# Side-chain replacements in a nanobody designed against BLOC-1 subunit 7

The target was biogenesis of lysosome-related organelles complex 1 (BLOC-1) subunit 7 from Chytriomycetaceae, possibly a single domain of the protein. The site lay on its helices, where a patch of alanine, leucine, isoleucine and valine was accompanied by charged and polar side chains.

Target sequence: MDQSGATFINNVSGEFAATLTRVVYEMDMKAVAVQAAQADLIREMDRLAQELSALLAAADDPPPIDPVVVRLLACRKRLLAANNTLTVSKDRLARIRALLVK

Starting nanobody (VHH): QVQLQESGGGLVQAGGSLRLSCAASGSIFLLFSMGWYRQAPGKEREQVAGIGVDGTTNYADSVKGRFTISRDNDTVYLQMNSLKPEDTAVYYCAAWAGGDPGNPGSPTYWGQGTQVTVSS

Here is the predicted structure of the unmutated complex.
């Protein structure tokens, strides 16, 4: 293999690693953005819990809230499960990133 | 209508154990973290333990390893083992919105308090 062939192989190798590094970076940034949005949703659900408690304190005959409580608990559980899945994915991206540096 | 009611306080010798209970009336508490605070005479009220909506727990360093918080839907328990005279205080049940068992904010609901006295 002459010097031209070795240079071509090295250039393709470098471009492949650069492409993978960019993709891994973009996927990590998207996962972080989704987790930030999930944290905002959790804060909004906690704010709604406060508003429900204020309604119960202020109203003489408040509407039944048990169905709302059940739905909010279910939403919270789904968000926590989704967040855990994203954390696992971010850990995998970090491992891939570490391999690409070498 | 919506209340926290503590029970289980009393007088105990150093090295002894007590179990505090906090009954929460109302389904709203299913969305709340709950915990225990204490206030000794002349001291500020401090969080002793908390348990989140998802069951995660937090403990003050002074009680870690001796106290255990647990939760059954509408009742929160504090198992206090190896009690020391410095654990003497009024213990308050509290509830707050949010999943963080170590929330430093103001709880939304408080119980009336139960006295725990540990004699030397």
């Amino acid at each position: 293999m002459d010097q031209s062939g070795a240079t071509f192989i090295n250039n393709v190798s470098g471009e492949f690693a650069a492409t993978l590094t960019r993709v891994v970076y973009e996927m990590d940034m998207k996962a972080v953005a989704v987790q930030a949005a999930q944290a905002d949703l959790i804060r909004e659900m906690d704010r709604l819990a406060q508003e429900l408690s204020a309604l119960l304190a202020a109203a003489d005959d408040p509407p039944p809230i048990d169905p709302v409580v059940v739905r909010l608990l279910a939403c919270r559980k789904r968000l926590l499960a989704a967040n855990n899945t994203l954390t696992v994915s971010k850990d995998r991206l970090a491992r891939i990133r570490a391999l690409l540096v070498k | 209508q919506v209340q926290l009611q503590e029970s289980g306080g009393g007088l105990v010798q150093a090295g002894g154990s007590l179990r505090l209970s906090c009954a929460a009336s109302g389904s709203i508490f299913l969305l709340f973290s709950m915990g225990w605070y204490r206030q000794a005479p002349g001291k500020e009220r401090e969080q002793v333990a908390g348990i989140g909506v998802d069951g995660t727990t937090n403990y003050a360093d002074s009680v870690k390893g001796r106290f255990t918080i647990s939760r059954d839907n509408d009742t929160v328990y504090l198992q206090m083992n190896s009690l020391k005279p410095e654990d003497t205080a009024v213990y308050y049940c509290a509830a707050w919105a949010g999943g963080d068992p170590g929330n430093p904010g103001s709880p939304t609901y408080w119980g009336q308090g139960t006295q725990v006295t540990v004699s030397s």

Nothing was measured at the bench: all structures and effects on binding came from computational prediction. Each candidate was built from the best design so far, called the template, and compared with it. Residues were numbered sequentially along each chain, not by an antibody scheme.

## CDR1 and the hydrophobic patch

The first candidate combined I to D at position 28 with L to I at position 30, both in CDR1. Predicted binding was much weaker, and no reliable binding mode emerged. In the template, I28 had rested against target L52, S53, L56 and I65, and L30 against target V69 and L73. Burying a carboxylate in these largely nonpolar surroundings was a plausible cost, although the two replacements were not separated.

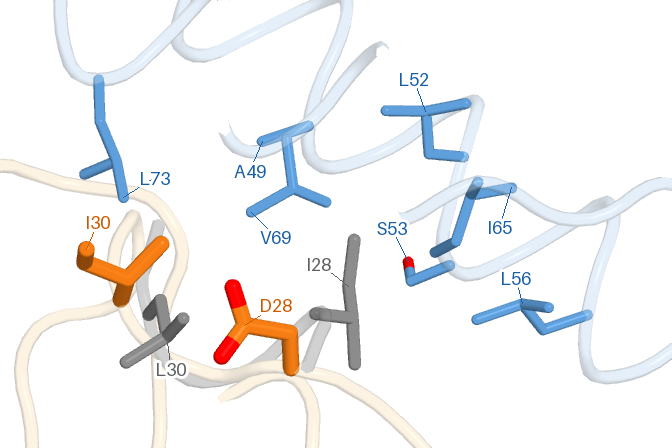
I to D at position 28 and L to I at position 30, laid onto the template's pose near target L52, L56, V69 and L73, with old side chains gray, new ones orange and target residues blue. Only one of the repeated predictions is pictured each time, with dashes for its possible hydrogen bonds; only those that persist from model to model count as bonds in the text.

On its own, L to F at position 30 also weakened predicted binding greatly. The leucine's contacts with target V69 and L73 gave way to an uncertain pose. Since phenylalanine is hydrophobic too, the likelier problem was the size and rigidity of its ring.

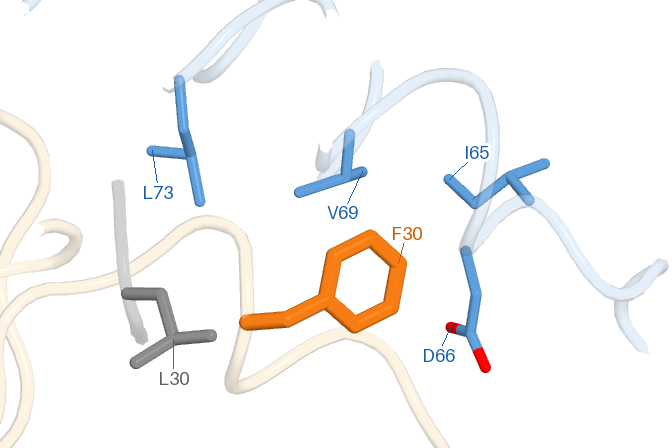
L to F at position 30, with target I65, D66, V69 and L73.

## The contacts around target Q50, S53 and R76

Pairing F to Y at position 32 in CDR1 with T to L at position 108 in CDR3 gave far weaker predicted binding. F32 had lain against target A49 and S53, while T108 had hydrogen-bonded to target Q50. Tyrosine added a hydroxyl to accommodate, and leucine removed one able to make that bond. With no dependable pose, neither could be singled out.

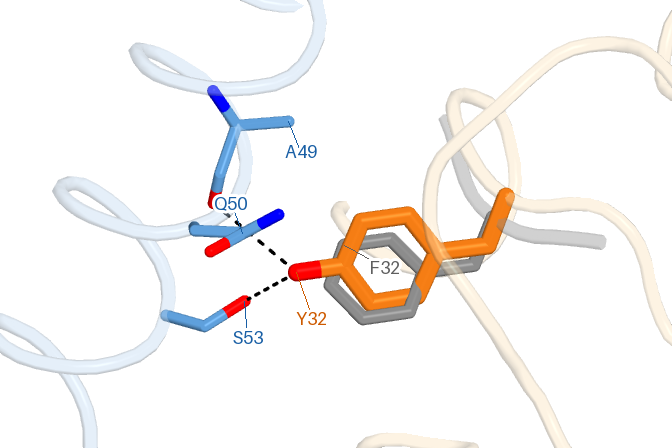
F to Y at position 32, with target A49, Q50 and S53.

With F to H at position 32 and V to I at position 53 in CDR2, predicted binding became stronger. The smaller, more polar H32 only grazed target S53, and binder I53 lay against target R76 as the valine had. Binder I28 lost contact with target S53, and binder L30 with target L73. Isoleucine may have fitted the arginine's aliphatic stem better, but the contacts did not explain the gain or assign it to either replacement. This candidate became the template.

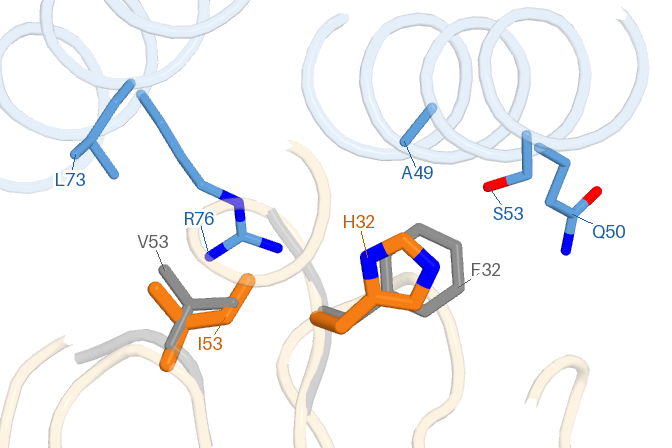
F to H at position 32 and V to I at position 53, with target A49, Q50, S53, L73 and R76.

## CDR1 and its neighboring loops

The next candidate carried I to L at position 28 and I to W at position 53, and its predicted binding was much weaker. No trustworthy pose remained to compare with I28 on target L52, L56 and I65, or binder I53 on target R76. Leucine shifted a branch point and tryptophan added considerable bulk; either could have spoiled the fit.

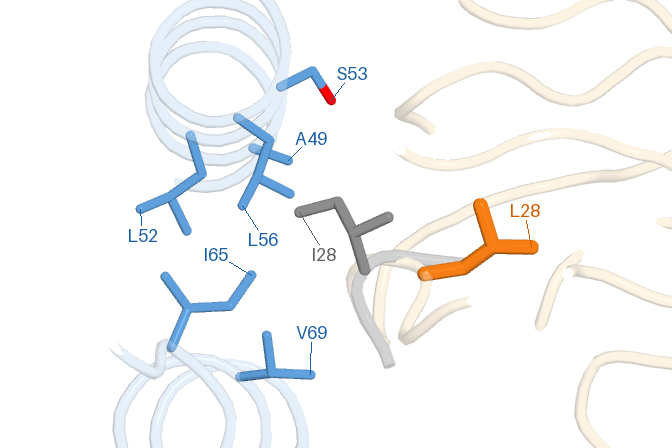
I to L at position 28, laid onto the template's pose near target L52, L56 and I65.

I to V at position 28 together with L to D at position 31 likewise left predicted binding far weaker, with the placement unresolved. CDR1 residue L31 had nestled among target A49, V69, L72 and L73, which offered no side-chain partner for a charge. The shorter valine may also have loosened the packing at position 28.

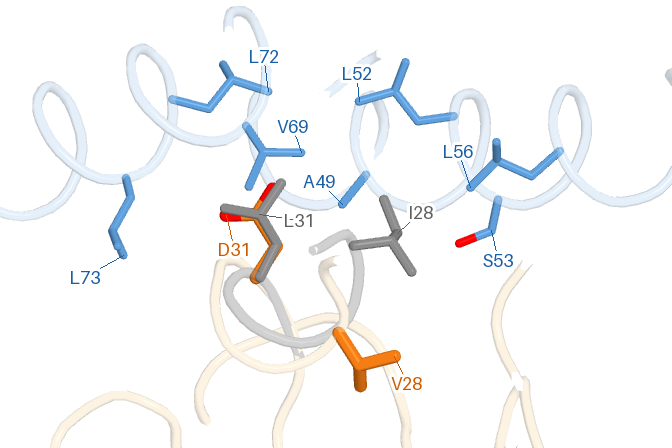
I to V at position 28 and L to D at position 31, laid onto the template's pose near target L52, L56, V69 and L72.

For L to P at position 31, predicted binding was again much weaker. The nanobody could not be placed with confidence. Proline probably failed to reach into the space leucine had filled, and its ring could have distorted the loop.

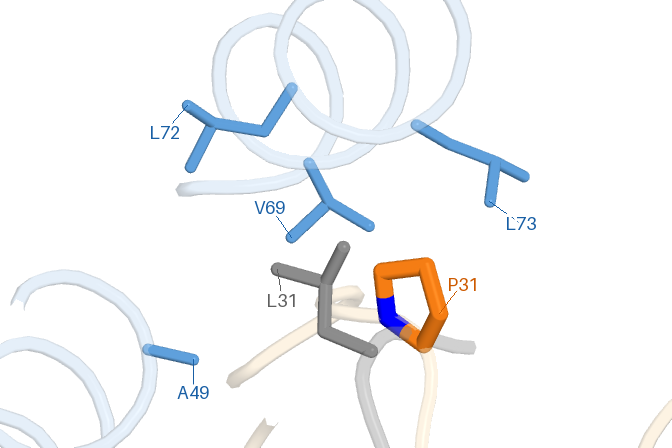
L to P at position 31, laid onto the template's pose near target A49, V69, L72 and L73.

H to M at position 32 made predicted binding weaker. Methionine pressed against target S53, which histidine had only brushed, and binder I28 and T108 gained contact with the same serine. Binder Y109, however, exchanged its hydrogen bond to S53 for one to that residue's backbone. The rearrangement suggested that the geometry around the serine mattered more than extra packing.

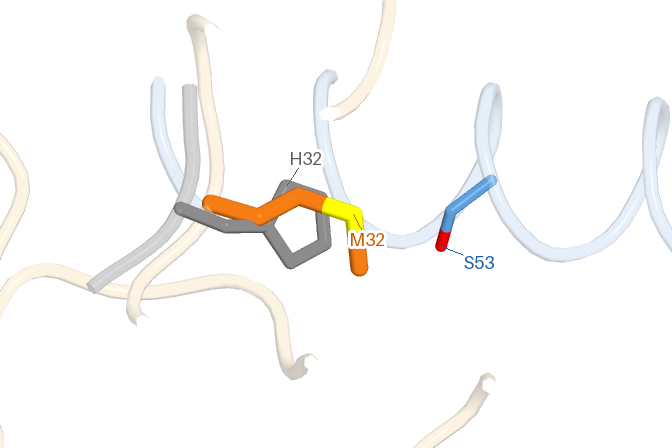
H to M at position 32, with target S53.

After L to E at position 31, predicted binding was far weaker than the template's. No convincing pose replaced the leucine's contacts with target A49, V69, L72 and L73. Together with the aspartate and proline candidates, this suggested that the position needed both nonpolar character and sufficient reach.

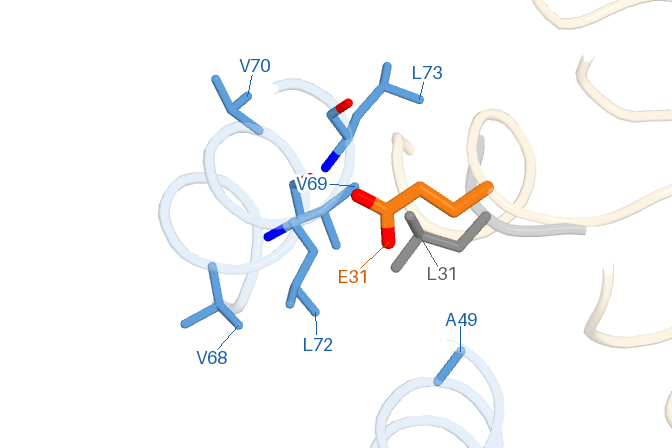
L to E at position 31, laid onto the template's pose near target A49, V69, L72 and L73.

A candidate with I to L at position 28 and P to R at position 104 in CDR3 showed much weaker predicted binding. Its pose was uncertain. I28 had been part of the hydrophobic interface, whereas P104 had made no consistent target contact but may have shaped its loop. Leucine at 28 had now featured in two large losses, though never alone.

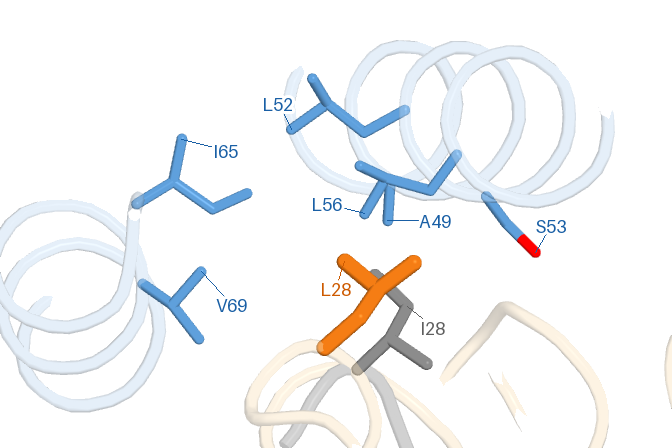
I to L at position 28, with target L52, L56 and I65.

## CDR3 beside target D46

Replacement of A to L at position 97 resulted in weaker predicted binding. Alanine had contacted target Q50, and leucine extended this to target D46 and A49. The larger footprint may have come at the price of covering an acidic group with a nonpolar side chain.

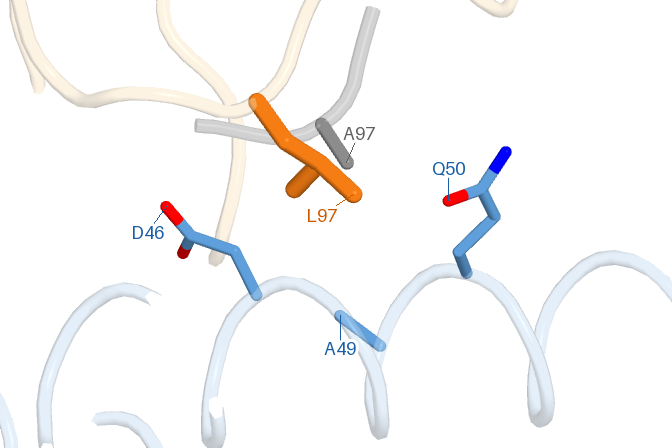
A to L at position 97, with target D46, A49 and Q50.

G to A at position 99 also weakened predicted binding. Glycine had made glancing contact with target D46 and R76; alanine kept only that with R76. The methyl group may have restricted a backbone conformation available to glycine.

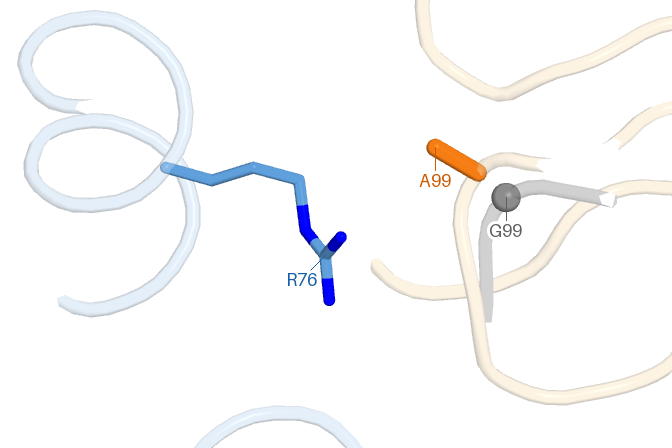
G to A at position 99, with target R76.

G to N at position 98 gave stronger predicted binding. Like glycine, asparagine made only marginal contact with target D46 and R76, so the contacts offered no clear explanation. A small polar amide was compatible with these charged neighbors and may have steadied the loop. The template now carried H32, I53 and N98.

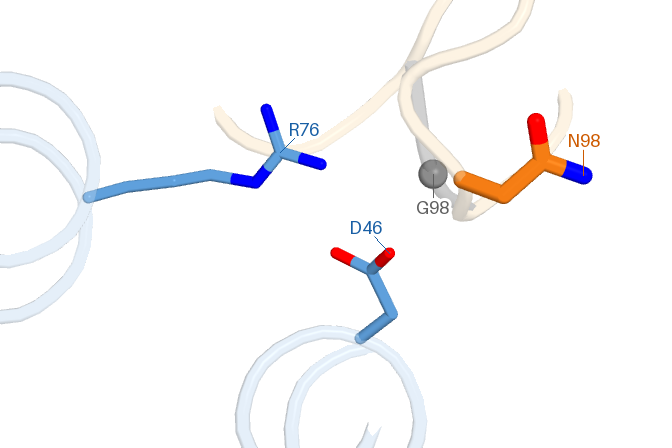
G to N at position 98, with target D46 and R76.

## CDR1 and CDR3 together

When L to I at position 30 was joined by N to Y at position 98, predicted binding was much weaker and the pose became unreliable. In this template, L30 had contacted target V69 and L73, and N98 had skimmed target D46 and R76. Altered branching at one site or an aromatic ring at the other could have been responsible.

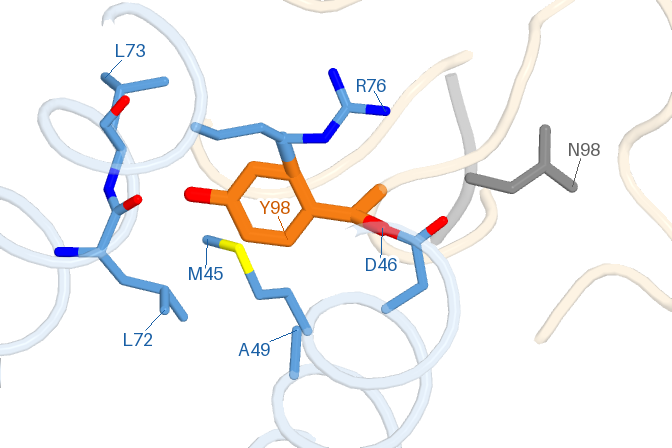
N to Y at position 98, with target D46, A49 and R76.

L to E at position 31 with A to M at position 97 produced far weaker predicted binding, without a credible pose. Glutamate again replaced the leucine seated on target A49, V69, L72 and L73, a change that had been costly by itself. The effect of methionine in place of the alanine beside target Q50 therefore remained unknown.

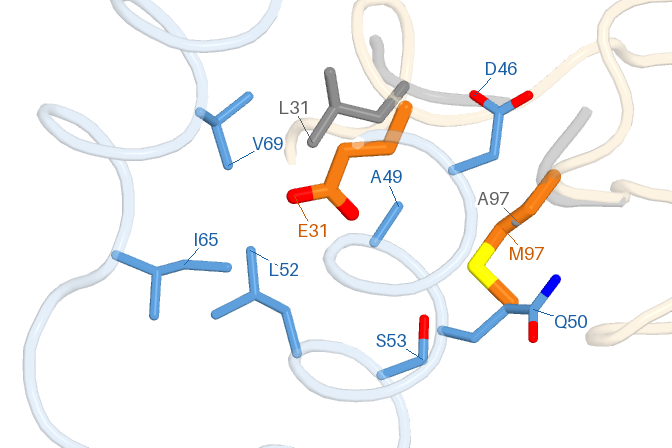
L to E at position 31 and A to M at position 97, laid onto the template's pose near target D46, A49, Q50 and V69.

Combining S to R at position 27 in CDR1 with N to Y at position 98 weakened predicted binding sharply. The binding mode was again undetermined. S27 had hydrogen-bonded to target D66, and arginine, though complementary in charge, may have been too long to substitute. Tyrosine beside target D46 and R76 was also suspect, but was never tested alone.

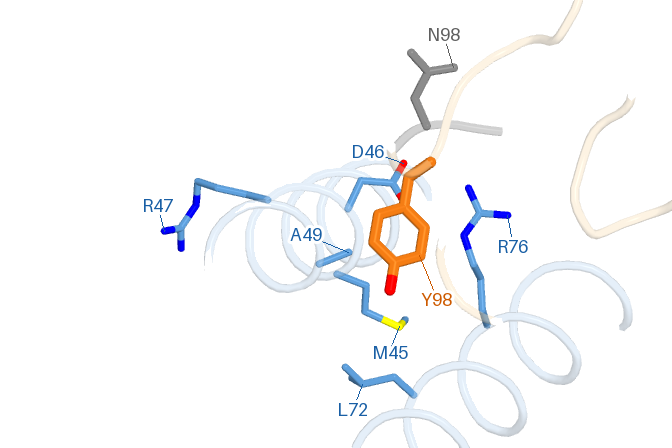
N to Y at position 98, with target D46, A49 and R76.

## The resulting interface

The best design carried F to H at position 32, V to I at position 53 and G to N at position 98. Its predicted binding was much stronger than that of the starting nanobody, and its interface was modelled with moderate confidence.

Final sequence: QVQLQESGGGLVQAGGSLRLSCAASGSIFLLHSMGWYRQAPGKEREQVAGIGIDGTTNYADSVKGRFTISRDNDTVYLQMNSLKPEDTAVYYCAAWANGDPGNPGSPTYWGQGTQVTVSS

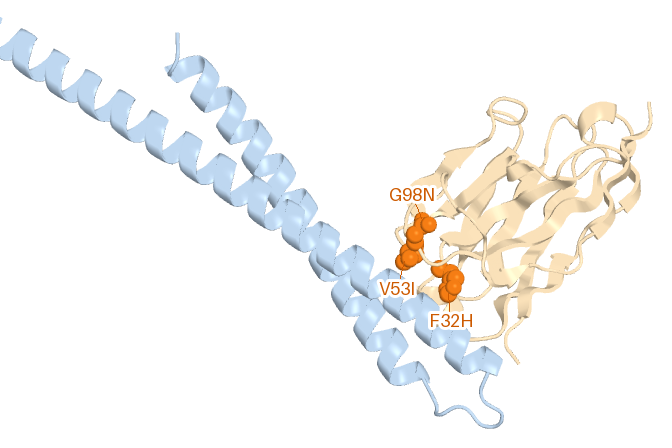
The whole final complex, with the target pale blue, the nanobody pale orange and the side chains that differ from the start shown as orange spheres.

The predictions favored an aliphatic core in CDR1: I28 against target L52, L56 and I65, L30 against target V69 and L73, and L31 against target A49, V69, L72 and L73. Framework V2 added packing on target L56. Around this core, the favored design used hydroxyl groups for hydrogen bonds, from binder S27 to target D66 and from binder Y109 to target S53, and set binder I53 against target R76. Histidine was preferred to methionine at position 32, and CDR3 did best with compact residues: A97 beside target Q50, a polar N98 and a flexible G99.

The predictions argued against charge or proline at position 31, phenylalanine at 30, and added nonpolar bulk at 97 or 99. Replacing I28 or S27, or placing large aromatics at 53 or 98, also looked unfavorable, although that evidence came only from paired replacements.